# Mutating a minibinder against an EthD domain-containing protein

The target was an EthD domain-containing protein.

Target sequence: MYKVMWLLKRKAGISHAQFREHYENSHARLAHKYIGHLMLEYKRNYKTETWGGGVPTEVGGSFGPCEWQYDCVTEWVMPDEAAFDEINAIFADPVIGKIFHDDEENFLDRESILLIKCDLVDTGCGDGAGTLSMTRKIGEPV

Starting binder sequence: SKIAKILIKEFKKILKKYPKISDFGSYQFSVYLKYFIKNNKPTDKELIEKYKKFVDFFLKYKTGPQV

Backbone model:
């Protein structure tokens, strides 16, 4: 598996809700159409709150609401790095690339985009043996 | 191909004028040519024509990553 994350900021002059509406109703559908066959997971994580803090003190620290410039973290999970290359080959096509560029101009600050390439390590689900029995166990039948 | 390597080198010269986006643009062009050659087996003329279209697209939009 190969994972990347995209940190995305809305373009100036639109709201977070307008950014989300355009991404879900237009851009995500374009991505599904042209590159969705190369992805295991395609997820948009829209910011609702950001919390950050100062250094803890003797009595306590601060960890509270703060500002963060990004509106969304988009995750791509692909079978391998070659799928990431193939997606970028599709985006580099002058016809398909134009479609995506024009749609992105409706909602993205393209100058602020960050790419995070990940070395993904997954521990899987635990069985909860040796923990408090009053907490639920994820991945068990309901 | 030999022409593909020449075209990638020429594109890198153009990218020196746009340093903020040059590395990812060069990467995208390289993978585009790789898959275009593999899938279409183009003549040198067809490959040069694709290069010109890609450069025109890049200069117009200053292509960065798409998401």

All structures and binding changes described here were computed predictions, not measurements.

Round 1. The binder's first mutations were valine 31 to leucine and valine 67 to glutamate. Val31 had touched target Asp85, Asn88 and Ala89, while Val67 had rested against target Trp6, Leu8 and Ile113. Against the starting design, predicted binding was far weaker, so both were discarded. No reliable complex emerged, but placing a charge among hydrophobic side chains was plausibly costly.

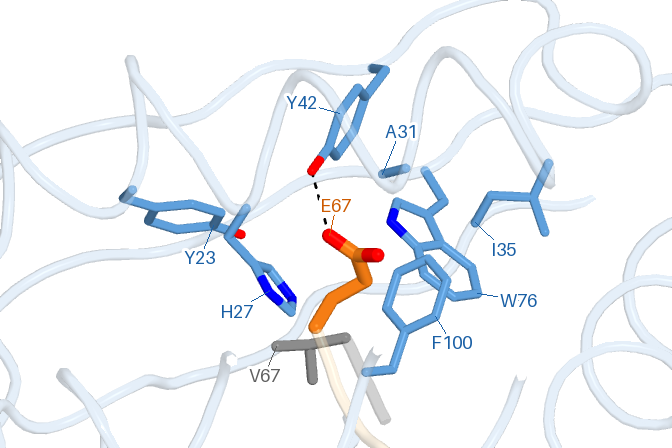
Valine 67 to glutamate near target His27, Tyr42 and Trp76, with the old side chain gray, the new one orange and target residues blue. The close-ups each come from a single predicted structure, whose polar contacts are dashed; the text counts only contacts that most of the models share.

Round 2. Tyrosine 27 to histidine came with phenylalanine 57 to tyrosine and tyrosine 61 to arginine. Tyr27 had hydrogen-bonded to target Asp85, and the other rings had covered target Pro94, Gly97, Lys98 and His101. With these mutations, modelled binding went down sharply. The binder's placement was uncertain, leaving the cause unresolved.

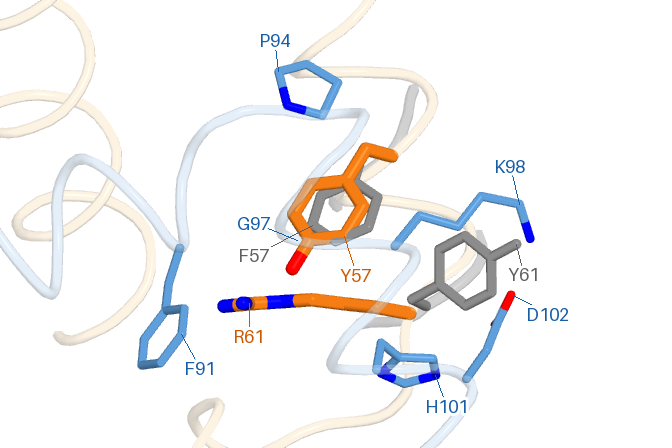
Phenylalanine 57 to tyrosine and tyrosine 61 to arginine, near target Pro94, Lys98 and His101.

Round 3. Valine 31 to aspartate and tyrosine 35 to isoleucine changed residues that had both touched target Asp85 and Ala89. Once these were in the sequence, predicted affinity was much lower. The new contacts could not be trusted, though the aspartate may have been repelled by target Asp85.

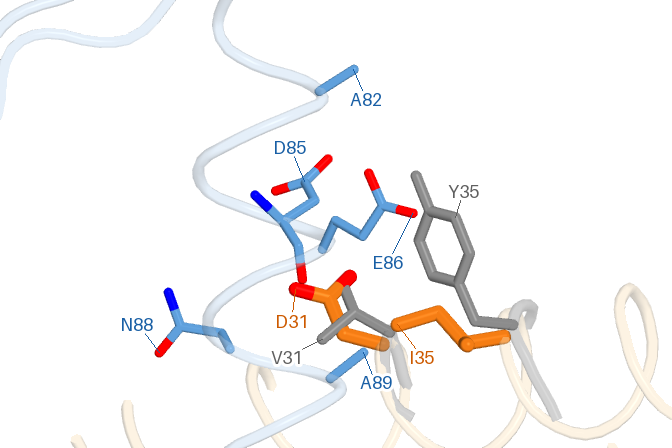
Valine 31 to aspartate and tyrosine 35 to isoleucine, overlaid on the earlier pose near target Asp85, Glu86 and Ala89.

Round 4. This round combined glutamine 28 to leucine, phenylalanine 57 to aspartate and valine 67 to alanine. Gln28 had hydrogen-bonded to target Asn88, Phe57 had covered target Pro94, Gly97 and Lys98, and Val67 had reached target Ile113. The variant's computed affinity seemed lower than that of the best design so far. Leu28 lacked the hydrogen bond, Asp57 kept only Pro94, and Ala67 lost Ile113, suggesting a cost from reduced packing.

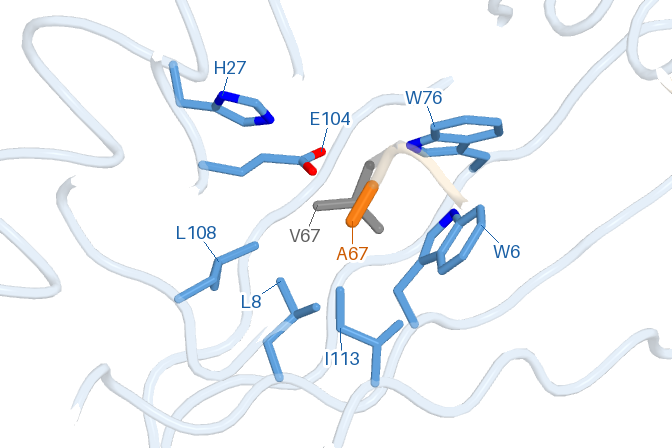
Valine 67 to alanine, near target Trp6, Leu8 and Ile113.

Round 5. Glutamine 28 to asparagine, tyrosine 61 to serine and proline 65 to valine replaced residues touching target Asn88, Lys98 and Trp6, respectively. Introducing them left predicted binding about the same, and they were not kept. Asn28 only grazed Asn88 and Ser61 lost Lys98, but new hydrogen bonds from binder Thr63 and the Val65 backbone to target Arg110 may have compensated.

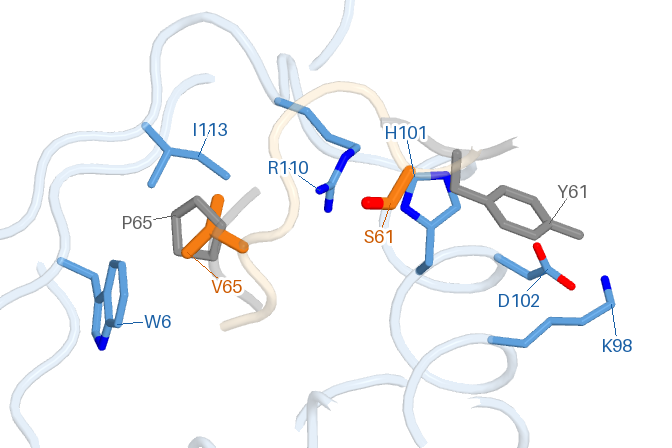
Proline 65 to valine and tyrosine 61 to serine, near target Trp6, His101 and Arg110.

Round 6. Tyrosine 27 to histidine and tyrosine 35 to tryptophan altered two rings that had packed against target Asp85. Relative to the best design so far, modelled binding was far weaker. No dependable arrangement was found, so it was only an inference that ring size mattered along this target helix.

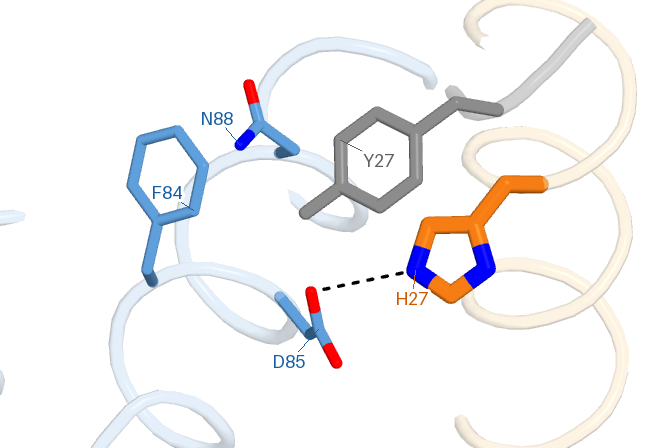
Tyrosine 27 to histidine, near target Phe84, Asp85 and Asn88.

Round 7. Glutamine 28 to asparagine returned with glycine 64 to tryptophan. Gln28 had bonded to target Asn88, and Gly64 had brushed target Arg110. With both made, expected binding fell steeply, and the binder had no clear placement. Because Asn28 had been tolerated in round 5, suspicion fell on tryptophan, whose bulk might have distorted the binder's tail.

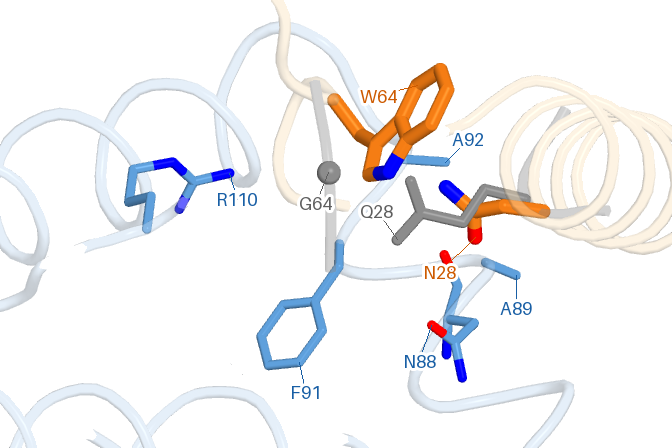
Glutamine 28 to asparagine and glycine 64 to tryptophan, overlaid on the earlier pose near target Asn88 and Arg110.

Round 8. The mutations were tyrosine 27 to lysine, valine 31 to alanine and tyrosine 61 to valine. The first two positions had touched target Asp85 and Asn88, and the third target Lys98 and His101. With these in place, predicted affinity was lower. Lost packing surface was a possible reason, although the complex was too uncertain to show it.

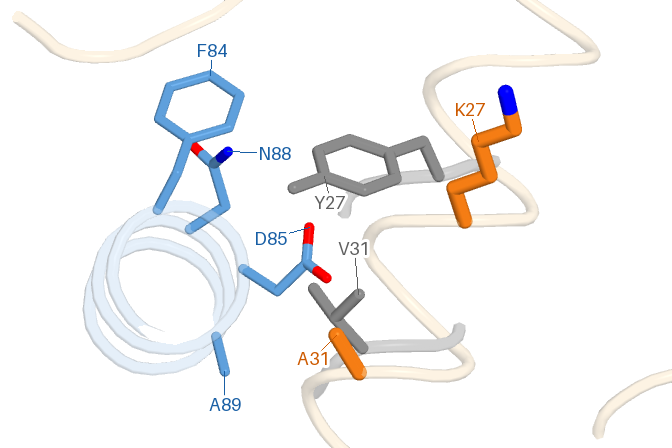
Valine 31 to alanine and tyrosine 27 to lysine, near target Asp85 and Asn88.

Round 9. Tyrosine 32 to aspartate accompanied phenylalanine 54 to tyrosine and phenylalanine 57 to tyrosine. The original rings had together covered target Ala92, Asp93 and Pro94. Computed affinity appeared far below that of the best design so far. No credible pose resulted, but putting aspartate beside target Asp93 may have traded packing for repulsion.

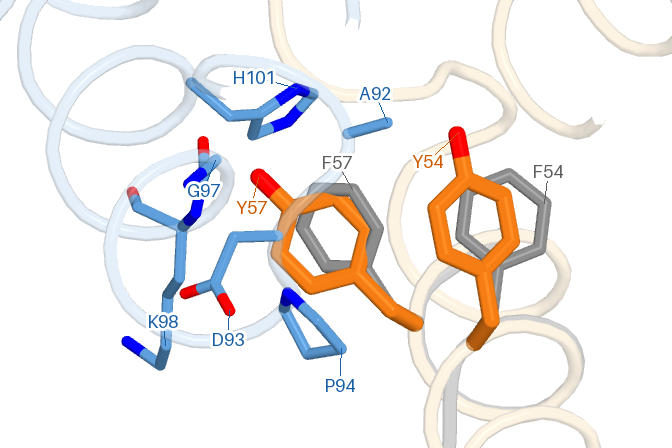
Phenylalanines 54 and 57 to tyrosine, overlaid on the earlier pose near target Ala92 and Pro94.

Round 10. Tyrosine 27 to histidine, tyrosine 35 to lysine and phenylalanine 57 to serine replaced rings touching target Asp85, Glu86 and Pro94, respectively. Introducing them greatly lowered predicted binding and left the contacts unclear. Any attraction between the lysine and the target's acids apparently could not offset losing three large rings.

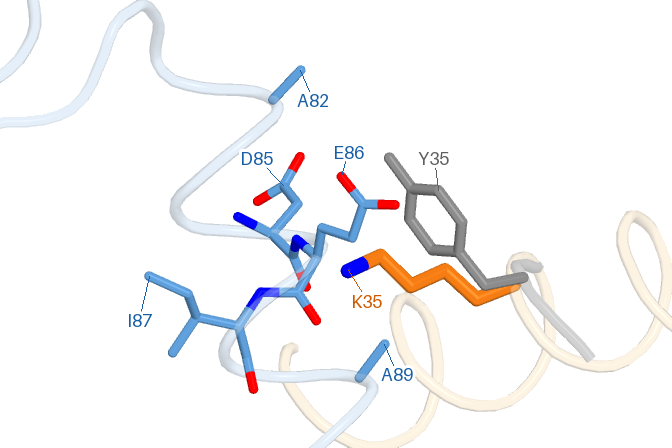
Tyrosine 35 to lysine, overlaid on the earlier pose near target Asp85 and Glu86.

Round 11. Proline 65 to arginine and glutamine 66 to lysine changed the tail. Pro65 had touched target Trp6, and Gln66 target Phe91, Phe100 and Glu104. Against the best design so far, modelled binding was roughly equivalent, and neither was retained. Arg65 hydrogen-bonded to target Arg110 while Lys66 brought a like charge near it, effects that perhaps cancelled.

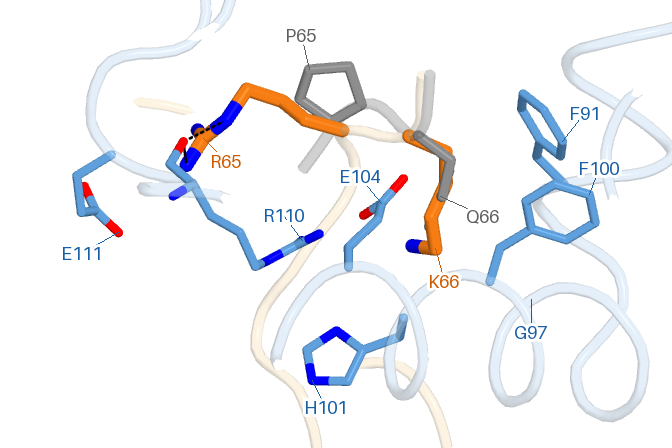
Proline 65 to arginine and glutamine 66 to lysine, near target Phe91, Glu104 and Arg110.

Round 12. Next came phenylalanine 24 to leucine, valine 31 to asparagine and lysine 53 to tyrosine. Phe24 and Val31 had leaned on target Asn88, while Lys53 had scarcely reached target Pro94. Once these were present, expected affinity was much lower. Without a trustworthy complex, the contacts offered no explanation.

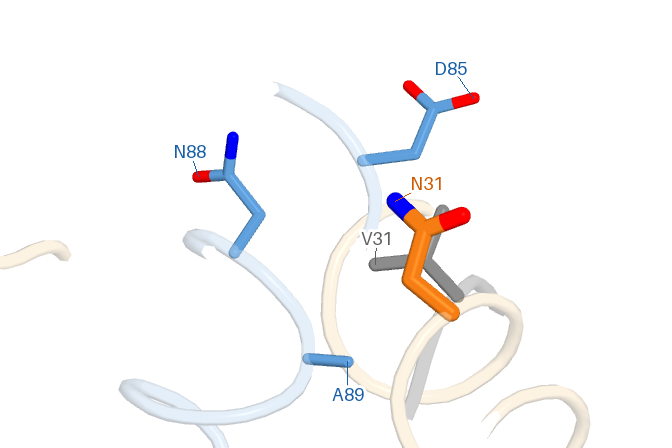
Valine 31 to asparagine, near target Asp85, Asn88 and Ala89.

Round 13. Glutamine 28 to proline, phenylalanine 54 to tyrosine and phenylalanine 57 to leucine changed residues touching target Asn88, Ala92 and Pro94, respectively. Predicted affinity seemed lower than that of the best design so far. The binding geometry was unresolved, but proline, which lacks a backbone hydrogen-bond donor, may have disturbed the binder's second helix.

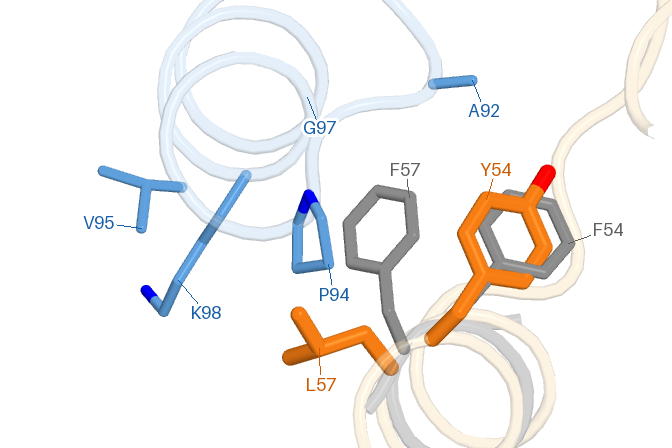
Phenylalanine 57 to leucine and phenylalanine 54 to tyrosine, overlaid on the earlier pose near target Ala92 and Pro94.

Round 14. This round combined tyrosine 35 to phenylalanine, lysine 53 to aspartate and glutamine 66 to tyrosine. Tyr35 had covered target Asp85, Glu86 and Ala89, Lys53 had grazed target Pro94, and Gln66 had touched target Phe91, Phe100 and Glu104. Introducing them greatly raised predicted binding, and all three were carried forward. Tyr66 kept glutamine's partners, added target Gly97, His101 and Arg110, and hydrogen-bonded to His101. Contacts at binder positions 35 and 53 were unchanged, so a ring filling this partly aromatic, partly polar site was the likeliest reason, though it was never tested alone.

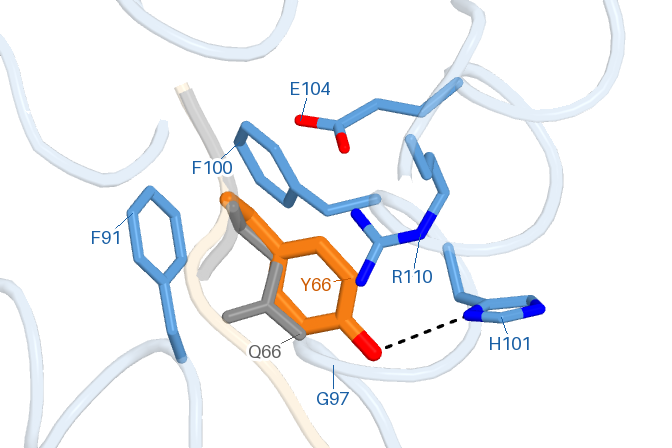
Glutamine 66 to tyrosine, near target Phe91, Phe100 and His101.

Round 15. Glutamine 28 to isoleucine, phenylalanine 35 to glutamate and phenylalanine 57 to tyrosine replaced residues contacting target Asn88, Glu86 and Lys98, respectively. Made in the round 14 design, they sent modelled binding sharply down. Glu35 packed only against target Ala89 and sat near the negative Glu86, making repulsion a likely contributor. Tyr57 also lost Lys98.

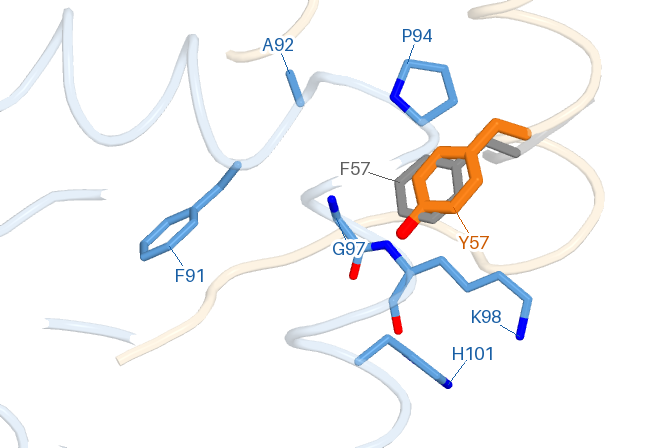
Phenylalanine 57 to tyrosine, near target Pro94, Gly97 and Lys98.

Round 16. Valine 31 to threonine joined lysine 50 to arginine and tyrosine 66 to glutamate. Val31 had touched target Asn88, Lys50 had brushed target Asp93, and Tyr66 had hydrogen-bonded to target His101. With these in the sequence, computed affinity was lower. Arg50 formed a salt bridge with target Asp93, as did Glu66 with target Arg110. However, Glu66 lost the His101 hydrogen bond and lay near target Glu104, while Thr31 lost Asn88. Those costs probably outweighed the bridges.

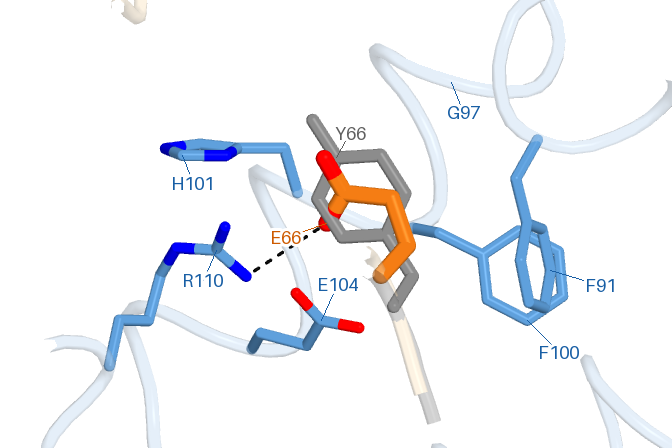
Tyrosine 66 to glutamate, near target His101, Glu104 and Arg110.

Round 17. Phenylalanine 54 to methionine, phenylalanine 57 to leucine and tyrosine 61 to lysine replaced rings spanning the target from Ala92 to His101. Expected affinity appeared far lower than that of the best design so far. Leu57 held only target Pro94, and the other two made no lasting contact, suggesting that this surface favored broad aromatic side chains.

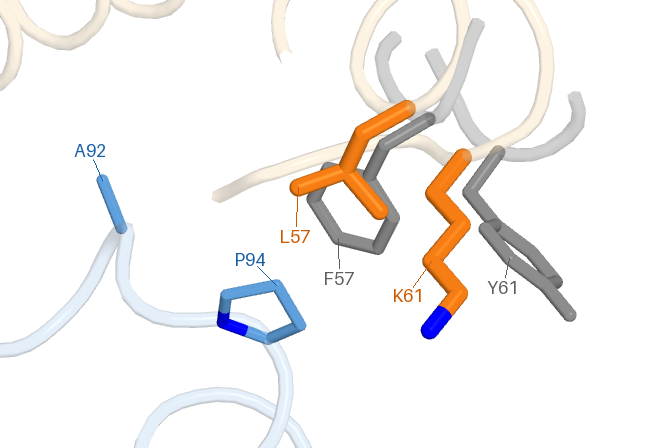
Phenylalanine 57 to leucine and tyrosine 61 to lysine, with the old binder overlaid on the new pose near target Ala92 and Pro94.

Round 18. Lysine 60 to glutamate and threonine 63 to alanine changed residues with no consistent target contact. Against the best design so far, predicted binding was stronger, and both were kept. Neither new residue engaged the target, although binder Phe57 exchanged target Lys98 for Ala92. The contacts did not explain the gain, which may have been indirect.

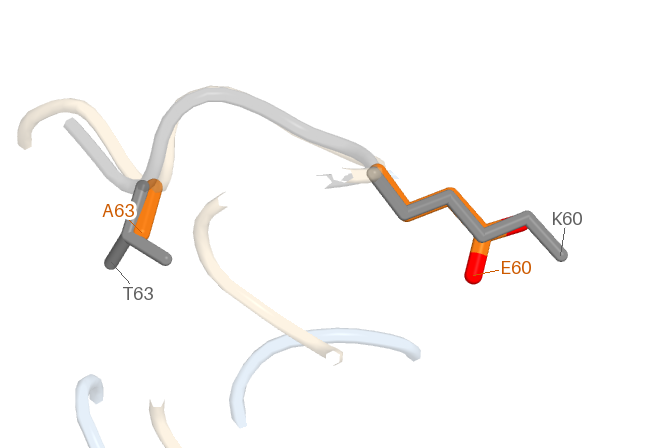
Lysine 60 to glutamate and threonine 63 to alanine, with no target residue close enough to draw.

Round 19. Isoleucine 6 to glutamate, isoleucine 8 to glutamate and leucine 59 to lysine also changed residues without a regular target partner. Made in the round 18 design, they lowered modelled binding. The new residues stayed off the target, and binder Phe57 lost target Ala92. Replacing hydrophobic residues with charges may have loosened the binder's own fold.

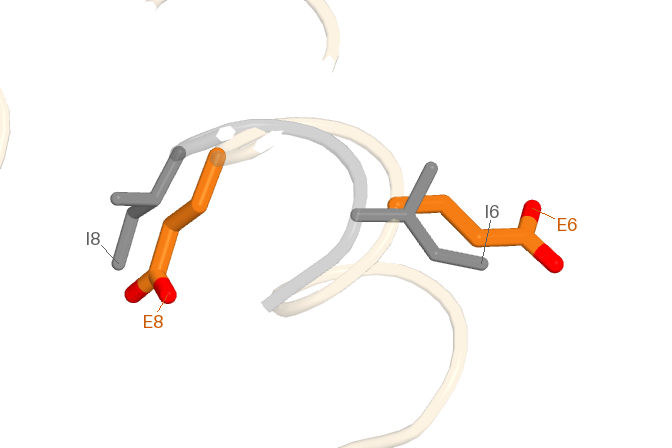
Isoleucines 6 and 8 to glutamate, with no target residue close enough to draw.

The best design overall came from round 18 and was predicted to bind far better than the start. It carried tyrosine 35 to phenylalanine, lysine 53 to aspartate, lysine 60 to glutamate, threonine 63 to alanine and glutamine 66 to tyrosine.

Final binder sequence: SKIAKILIKEFKKILKKYPKISDFGSYQFSVYLKFFIKNNKPTDKELIEKYKDFVDFFLEYKAGPYV

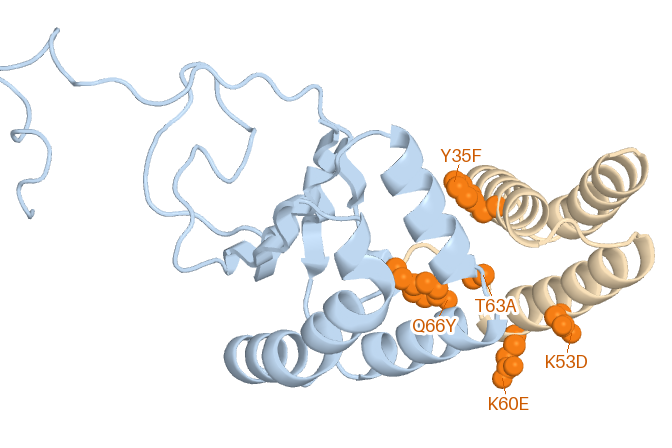
The final complex, with the target pale blue, the binder pale orange and side chains differing from the start as orange spheres.

The predictions favored uncharged packing along the binder's second helix: Tyr27 hydrogen-bonding to target Asp85, compact Val31 against target Asn88 and Ala89, and rings at 32 and 35 over target Ala92 and Glu86. On the third helix they favored phenylalanines at 54 and 57, covering target Ala92, Pro94 and Gly97. In the tail, they favored Tyr66 among target Phe91, Phe100 and His101, followed by hydrophobic Val67 against target Trp6 and Leu8, its backbone bonded to target His27 and Glu104. Binder positions 28, 61 and 65 tolerated some change.

Because mutations always came in groups, each preference remained an inference. The predictions argued against acidic side chains facing target Asp85, Glu86 or Glu104, stripping several interface rings, giving up packing for salt bridges, and putting charges at hydrophobic positions in the binder's helices.